Residue changes in a 63-residue minibinder against RNA polymerase sigma-70 from Sphingomonadaceae

Target, RNA polymerase subunit sigma-70 (possibly one domain of it): MADPHLANYTDEDFRDELLATLPHLRAFARGLCGRHDFADDLTQEAAIKAWTARERYQPGTNMRAWTFAILRNHYLSELRRSRRQTDLDEGVAERLLVMNADQEGPLHLSDMEDALQKLNPERREAVLLVGAGGFTYEEAAAIADCAVGTMKSRVARARTDLAKLLDSDPGEAASPKKKAKSGSRKTS
Starting binder, a helical minibinder: DRREVWLRVIAEDDGDSDEDIEEALEIFEFLNSFVDEVIEEFRREYGDDAEEFLDRLLGRRAA

Modelled complex:
């Protein structure tokens, strides 16, 4: 019973790492879904699942990556359950999850949340992992259960989609907002 | 800090033009601002109570 991954890593060590991770889990959940109560539920469930399975966690590896994989799996399970309940196509179910249009916070936060919810779900996940989470492509690919090249492609496409959604300009214009307005031809 | 370095590496890895790289950095900065705001919101909600909140959530403390 001298496995350093299990014997030397205490429940308190795990709990301290989980505590530090918790706000990041909440942010990822908010980026994945458009409902704050659902995001809070995802965060809490992910923490509980991580704690329950803590003997499987390998100390010295990335707790954020591990816990986000747990959150992601739960989120996808909830999406599958929701789709079966509605018995509608994915587009309709996705819209129901996206549109909580009444935001009272800062305008910038609601713009990003709205844009994220309009992304293809795999691209949304990818850009949150890499662009916001600070994960390497390898870590993000492991969390998302995809090849590294797939993760790179998803992030690249998500960047392009977000740029369009946030500044409403075709992809060739790198500067947001200003270029979109300058490029208008005034057609009616 | 580490997010800023990451954002630069990601943008350069695509071999994009300077304008595309700048756009990518702005998008990722906006994403990070969103994350930072949620983190700060968490701190305001729980503050000194975050440890107790987690302990109760995990069943380490009787209600």
């Amino acid at each position: 019973m001298a496995d350093p991954h299990l014997a030397n890593y205490t429940d308190e060590d795990f709990r301290d790492e989980l505590l530090a991770t918790l706000p990041h889990l909440r942010a990822f959940a908010r980026g994945l879904c458009g409902r704050h109560d659902f995001a809070d539920d995802l965060t809490q469930e992910a923490a509980i699942k991580a704690w329950t399975a803590r003997e499987r966690y390998q100390p010295g590896t990335n707790m954020r990556a591990w816990t986000f994989a747990i959150l992601r799996n739960h989120y996808l399970s909830e999406l599958r359950r929701s789709r079966r309940q509605t018995d509608l196509d994915e587009g309709v179910a996705e819209r129901l999850l996206v549109m909580n249009a009444d935001q009272e916070g800062p305008l910038h936060l609601s713009d990003m949340e709205d844009a994220l919810q309009k992304l293809n779900p795999e691209r949304r996940e990818a850009v949150l992992l890499v662009g916001a989470g600070g994960f390497t492509y390898e870590e993000a690919a492991a969390i998302a259960d995809c090849a590294v090249g797939t993760m790179k492609s998803r992030v690249a496409r998500a960047r392009t989609d977000l740029a369009k959604l946030l500044d409403s300009d075709p992809g060739e214009a790198a500067s947001p907002k200003k270029k979109a307005k300058s490029g208008s031809r005034k057609t009616s | 800090d580490r997010r800023e370095v990451w954002l630069r590496v990601i943008a350069e890895d695509d071999g994009d033009s300077d304008e595309d790289i700048e756009e990518a950095l702005e998008i990722f900065e906006f994403l990070n601002s969103f994350v930072d705001e949620v983190i700060e919101e968490f701190r305001r909600e729980y503050g000194d109570d975050a440890e107790e909140f987690l302990d109760r959530l995990l069943g380490r403390r009787a209600a």

Sigma-70 factors guide bacterial RNA polymerase to promoters. The site here is mostly helical and has two characters. One part is largely nonpolar, with the target's Leu109, Met112, Leu116, Val127, Val130, Gly131, Leu162 and Ala163. The other mixes Leu18, Leu19, Leu22, Pro23, Ile48 and Trp51 with arginines at 15, 26 and 30; another arginine, Arg159, borders the first part. The binder's long helix 2 spans both, helix 1 adds contacts near Val130 and Arg159, and helix 3 covers the Arg15 to Trp51 side.

Every structure here is computed, and the binding calls are derived from how those predicted interfaces rate; nothing has been measured. Each variant below is compared with the parent, meaning the best design up to that point.

The first variant combines Asp20 to Asn with Leu31 to Tyr, both on helix 2. Predicted binding is much reduced. Asn20 only grazes the target's Arg159, as Asp20 did. Leu31 sits against Met112, Leu116, Val127 and Gly131, while Tyr31 keeps just Met112 and Gly131. A likely reading is that a ring fits poorly where leucine sat, though the paired change means this isn't isolated. The parent stays.

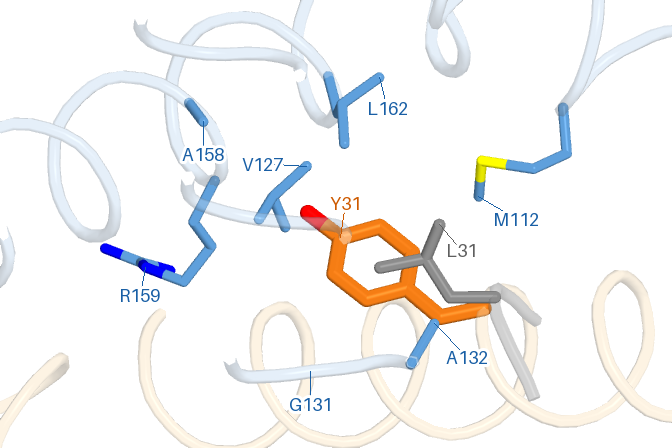
Leu31 to Tyr, with the old side chain in gray, the new one in orange and target residues including Met112, Val127 and Gly131 in blue. Dashes in these pictures mark polar contacts in a single prediction; the discussion ignores those that don't recur across predictions.

Next come Phe30 to Ile and Phe34 to Tyr, also on helix 2. Predicted binding is essentially unchanged. Ile30 still meets the target's Met112 but loses Leu166. Tyr34 keeps Leu109, Met112 and Glu113, and gains hydrogen bonds to Glu113 and to the backbone of Gly31. Those polar gains may offset the contact lost nearby. The parent is kept.

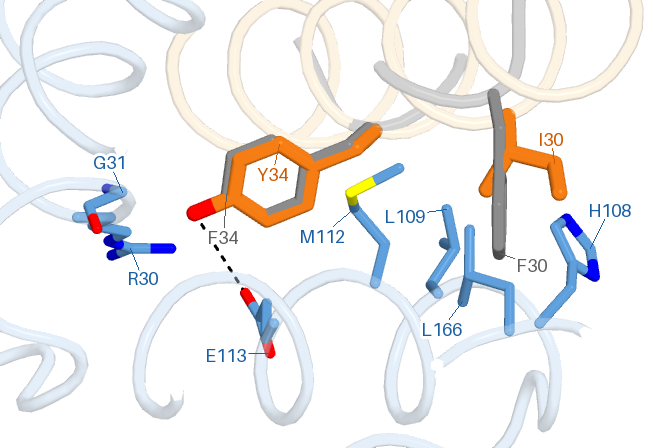
Phe34 to Tyr and Phe30 to Ile, beside the target's Gly31, Leu109, Met112 and Glu113.

Asp13 to Glu on helix 1 is now paired with Leu57 to Val on helix 3. By the model, this variant is about as likely to bind as the parent. Residue 13 makes only marginal contact either way. Val57 still packs against the target's Gln44 and Ile48, so a slightly smaller nonpolar side chain seems to do the same job. The parent remains in place.

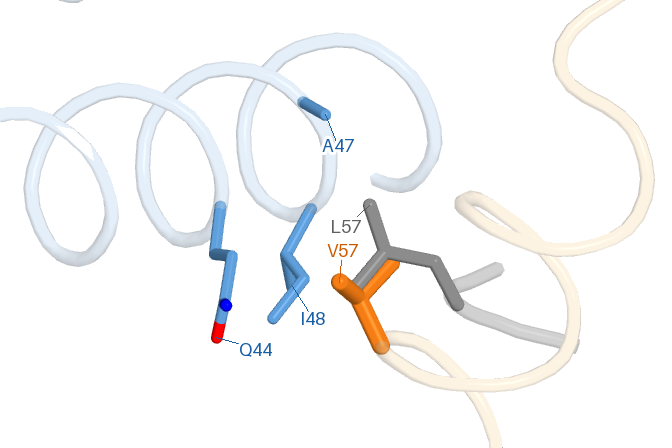
Leu57 to Val, beside the target's Gln44, Ala47 and Ile48.

Two neighbors on helix 2 change together: Ile27 to Tyr and Phe28 to Leu. The pair is expected to reduce affinity sharply. In the parent, Ile27 packs on the target's Leu162 and Ala163, and Phe28 on Val127, Gly131 and Arg159. The variant's placement is too uncertain to read new contacts from. One possible reason is that Tyr27 brings a polar hydroxyl to a nonpolar spot while Leu28 gives up an aromatic ring. The changes are dropped.

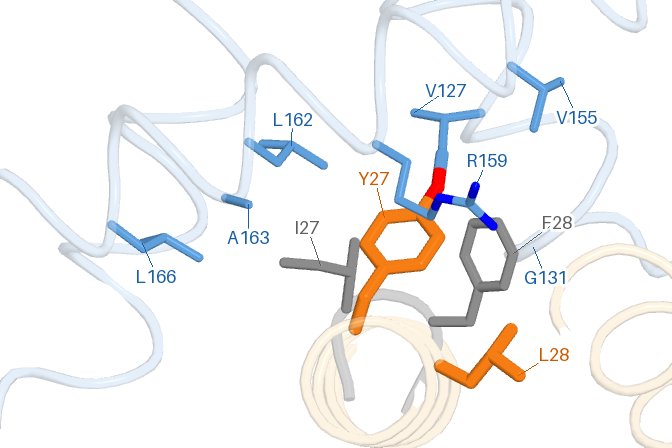
Ile27 to Tyr and Phe28 to Leu, near the target's Val127, Arg159, Leu162 and Ala163.

The following variant carries Ala24 to Leu and Leu31 to Ala, which move bulk in opposite directions along helix 2. It is much less likely to bind, by the model. Ala24 had rested on the target's Arg159, and Leu31 on Met112, Leu116, Val127 and Gly131. No reliable docked arrangement is predicted, so the new contacts can't be judged. Losing most of the nonpolar side chain at 31 is a plausible cause, but Leu24 could share the blame. The parent stands.

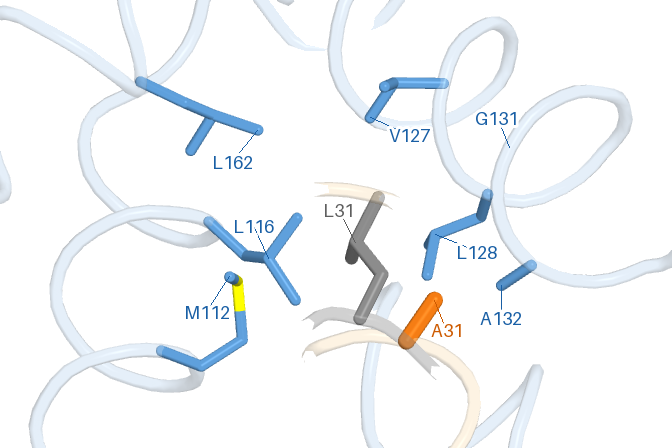
Leu31 to Ala, with the variant laid onto the earlier design's pose, near the target's Met112, Leu116, Val127 and Gly131.

Ile39 to Val on helix 2 and Glu51 to Pro at the start of helix 3 are tested together. Predicted binding is improved. Val39 holds the same two target neighbors as Ile39, Pro23 and His24. Pro51 keeps Leu19 but gives up the salt bridge Glu51 made with Arg15. The contacts don't explain the gain; proline is often tolerated near the start of a helix, which may matter here. Neither change can be credited alone. Both are carried forward, and this variant becomes the parent.

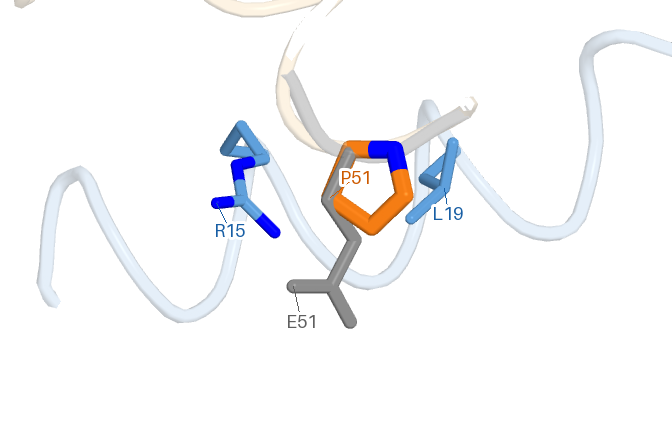
Glu51 to Pro, beside the target's Arg15 and Leu19.

On that new parent, Asp13 to Glu returns, this time with Leu57 to Ala. Predicted binding is reduced. Ala57 still touches the target's Gln44 but loses Ile48, while Glu13 again makes only marginal contact. Since Asp13 to Glu was neutral beside Val57 in the earlier parent, the short alanine side chain is the likelier problem. Neither change is kept.

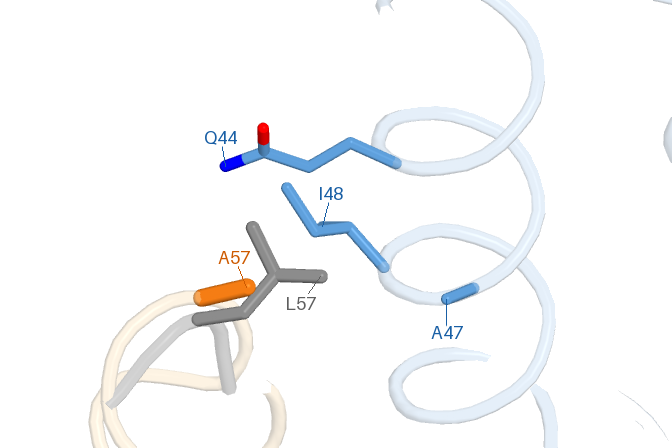
Leu57 to Ala, beside the target's Gln44, Ala47 and Ile48.

Leu31 to Val and Glu37 to Trp, both on helix 2, make up the next variant. Affinity is expected to fall a great deal. In the parent, Leu31 covers the target's Met112, Leu116, Val127 and Gly131, and Glu37 lies against Leu109. The variant has no trustworthy pose, so its contacts say nothing about the cause. Valine's smaller side chain may fill the space at 31 less well, but the large Trp37 is an equally open suspect. The parent is unchanged.

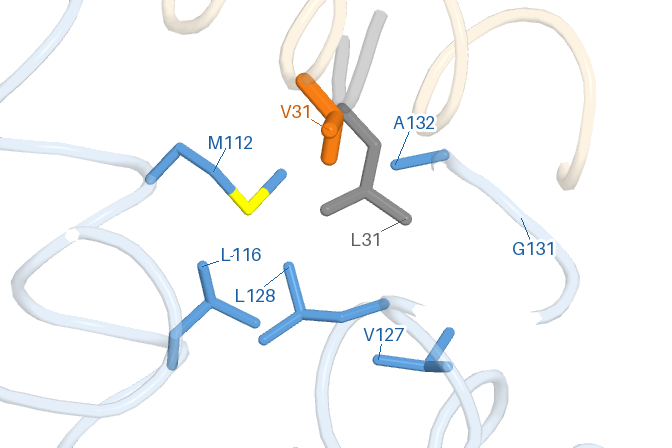
Leu31 to Val, with the variant laid onto the earlier design's pose, near the target's Met112, Leu116, Val127 and Gly131.

Two tryptophans go onto helix 2 at once, Ile27 to Trp and Glu45 to Trp. The variant is far less likely to bind, by the model. Ile27's contacts with the target's Leu162 and Ala163 give way to Val127 and Arg159, and Trp45 has no steady partner where Glu45 paired with Arg26. The whole pose shifts, and Phe28, Phe42 and Leu54 each lose an arginine contact. Tryptophan's bulk at 27 and the lost charge at 45 could both contribute. The parent holds.

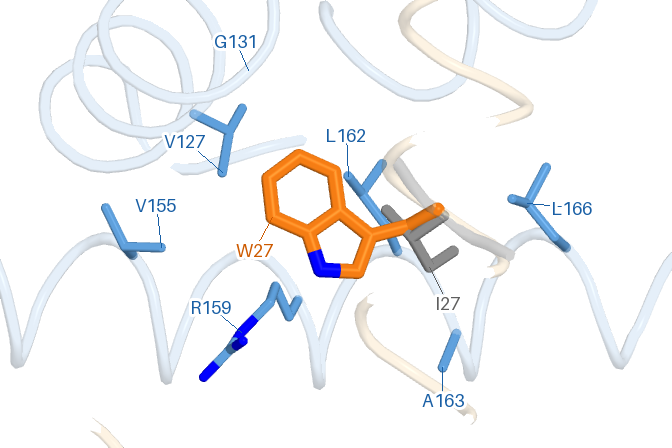
Ile27 to Trp, near the target's Val127, Arg159, Leu162 and Ala163.

Glu45 to Met on helix 2 and Leu58 to Ser on helix 3 come next. Predicted binding is much reduced. Met45 merely brushes the target's Arg26, with no salt bridge. Ser58 has no lasting target contact, whereas Leu58 packed on Ile48 and Trp51. Trading a nonpolar side chain for a small polar one beside a tryptophan is a reasonable explanation, with the lost charge at 45 as another. Both changes are discarded.

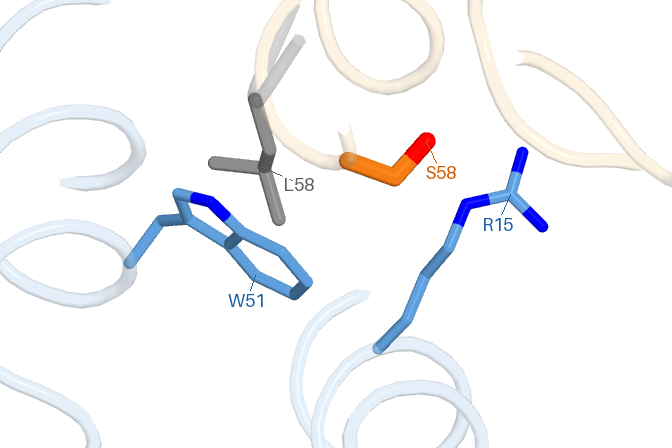
Leu58 to Ser, with the old binder laid onto the new pose, near the target's Arg15 and Trp51.

Ala24 to Glu and Phe28 to Tyr, one turn apart on helix 2, form another pair. This one is expected to reduce affinity. Glu24 gains a salt bridge with the target's Arg159, yet Tyr28 loses its packing on that same arginine and only skims Gly131. The added hydroxyl may suit this largely nonpolar spot badly, and the new charge pair does not make up for it. The parent stays.

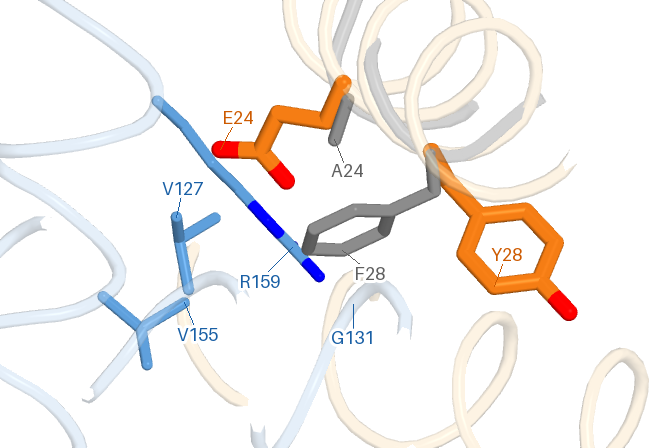
Phe28 to Tyr and Ala24 to Glu, near the target's Val127, Gly131 and Arg159.

Now Val38 to Ile and Phe42 to Ile, again on helix 2. Predicted binding drops by a large margin. In the parent, Val38 packs on the target's Arg26, Ala27 and Arg30, and Phe42 on Leu22, Pro23 and Arg26. The variant's pose is not dependable enough to compare. Losing the aromatic ring at 42 is a fair guess at the cause, but the bulkier Ile38 is not ruled out. The parent is retained.

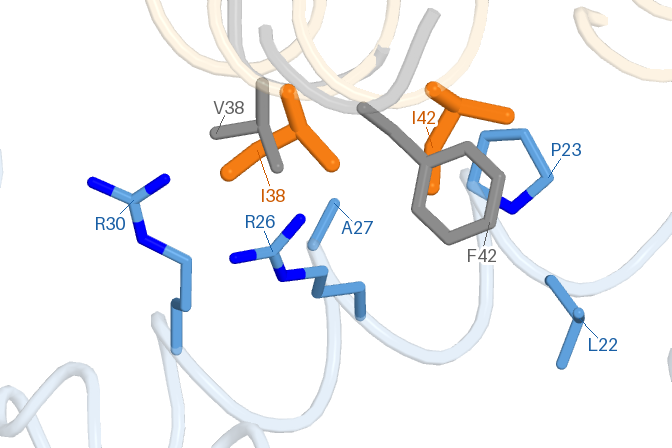
Val38 to Ile and Phe42 to Ile, near the target's Leu22, Pro23, Arg26 and Arg30.

Leu31 to Phe appears alongside Phe42 to Met. By the model, the result is much less likely to bind. Phe31 keeps all of leucine's target neighbors and adds Leu128 and Leu162, so more contact does not mean a better prediction here. Met42 keeps Leu22 and Pro23 but lets go of Arg26. The missing ring at 42 may be part of it, though the contacts don't settle which change does the harm. Neither is carried forward.

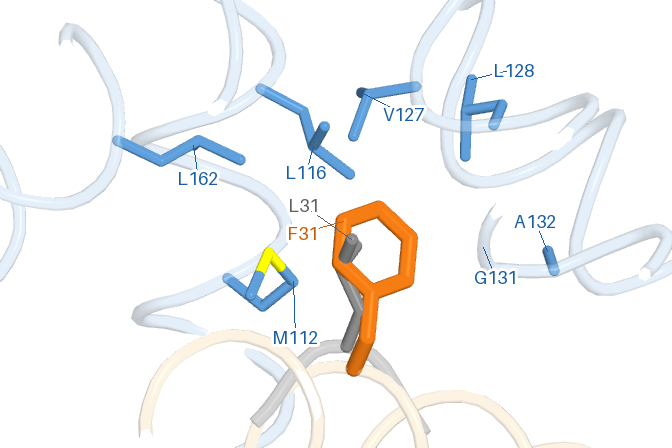
Leu31 to Phe, near the target's Met112, Leu116, Val127, Gly131 and Leu162.

Glu41 to Lys and Glu45 to Ala alter the charge near the end of helix 2. Affinity is expected to be strongly reduced. Glu41 forms salt bridges with the target's Arg26 and Arg30, and Glu45 with Arg26. No firm pose is predicted for the variant, but a lysine facing arginines should repel them, and alanine offers no charge at all. The parent keeps both glutamates.

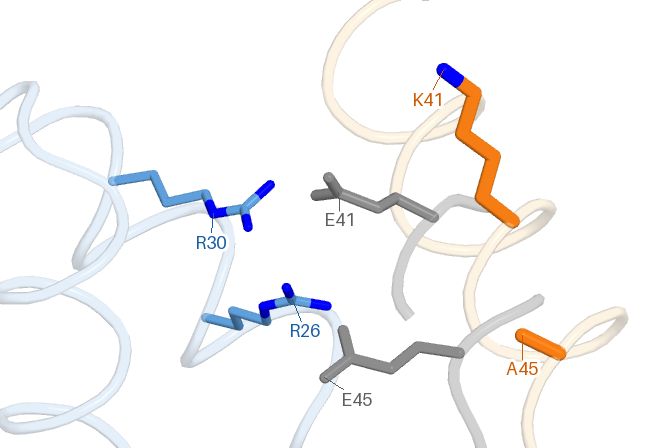
Glu41 to Lys and Glu45 to Ala, beside the target's Arg26 and Arg30.

Val5 to Phe on helix 1 is combined with Glu37 to Arg on helix 2. Predicted binding is much reduced. Val5 has no steady target contact in the parent, while Glu37 lies against the target's Leu109. The variant's pose is unreliable, and the contacts don't explain the size of the drop or show which change is responsible. The parent goes on as before.

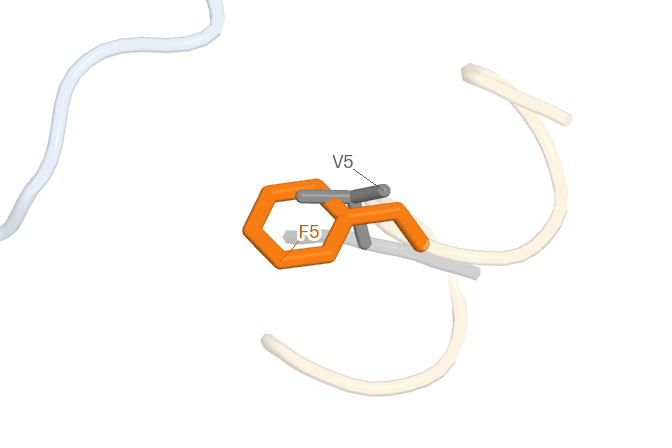
Val5 to Phe, with no target residue close enough to be drawn.

Asn32 to Gln on helix 2 and Asp55 to Asn on helix 3 are both small changes. Still, the variant is less likely to bind, by the model. Asn32's side chain hydrogen-bonds to the backbone of the target's Gly131, and Gln32 only grazes Gly131 and Ala132. Asp55 has a salt bridge with Arg15 that Asn55, being uncharged, can't form. Either loss could account for the result. The parent remains.

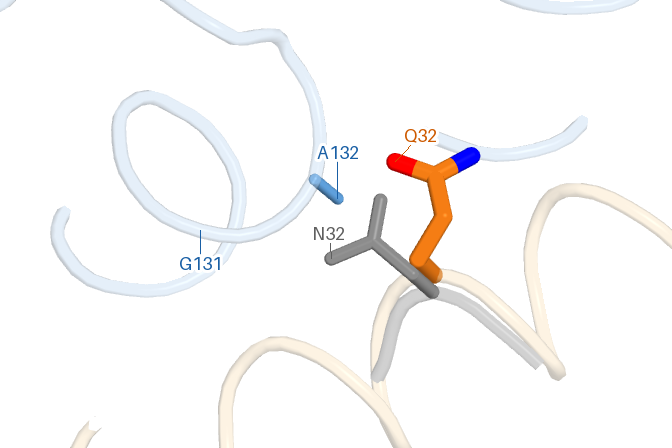
Asn32 to Gln, beside the target's Gly131 and Ala132.

The last variant pairs Val5 to His on helix 1 with Val35 to Ala on helix 2. It is expected to enhance affinity. His5, like Val5, has no steady target contact, and Ala35 touches Ala27 and Ala132 more lightly than Val35 touched Ala27. Meanwhile Trp6 gains Ala132, Asp13 gains a hydrogen bond to Tyr137, and Asp14 gains Ala156. The smaller residue 35 may let helix 1 settle closer, but the two changes aren't separated. Both are kept.

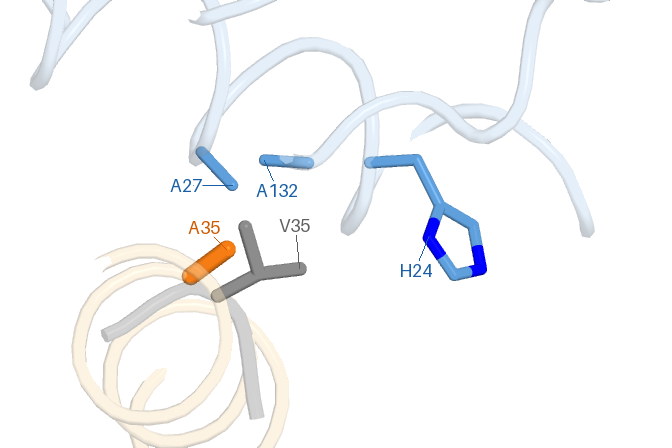
Val35 to Ala, near the target's His24, Ala27 and Ala132.

That variant is the overall best. It differs from the start by Val5 to His, Val35 to Ala, Ile39 to Val and Glu51 to Pro, and its predicted binding is far better than the starting design's.

Final binder: DRREHWLRVIAEDDGDSDEDIEEALEIFEFLNSFADEVVEEFRREYGDDAPEFLDRLLGRRAA

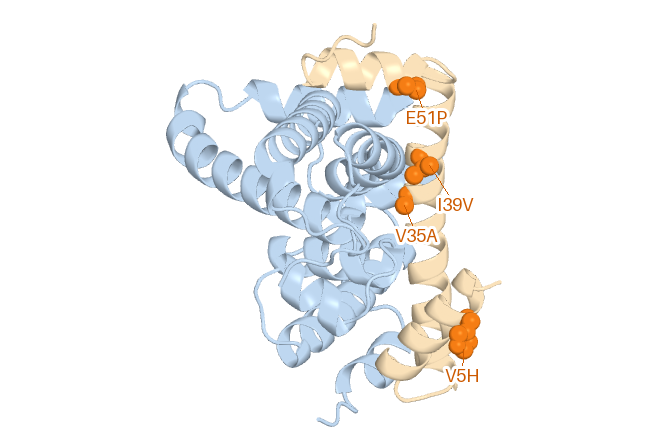
The whole final complex, with the target in pale blue, the binder in pale orange and the side chains that differ from the start as orange spheres.

What does this target want from a binder? The predictions favor a nonpolar face on helix 2 against the target's Met112, Leu116, Val127 and Leu162. Leucine is preferred at 31: Tyr, Ala, Val and Phe all come with large predicted losses, each beside a second change. Ile27 and Phe28 also look best left alone. Position 34 tolerates Phe or Tyr, and Phe42 appears to want its ring.

Around the arginines, the predictions favor acids: Glu41 and Glu45 toward Arg26 and Arg30, Asp55 toward Arg15 and Asp14 toward Arg159. Every replacement tried at 45 goes with a large predicted loss, though never alone. An extra acid at 24 doesn't rescue a weakened position 28. Asn32 is worth keeping for its hydrogen bond to Gly131.

On helix 3, position 57 takes Leu or Val but probably not Ala, and Leu58 suits Trp51 better than a small polar residue seems to. The favorable changes at 5, 35, 39 and 51 came in pairs, so their separate worth is open. What to avoid, by these predictions, is positive charge facing the arginines, tryptophan at 27 or 45, and any assumption that more contacts mean stronger binding.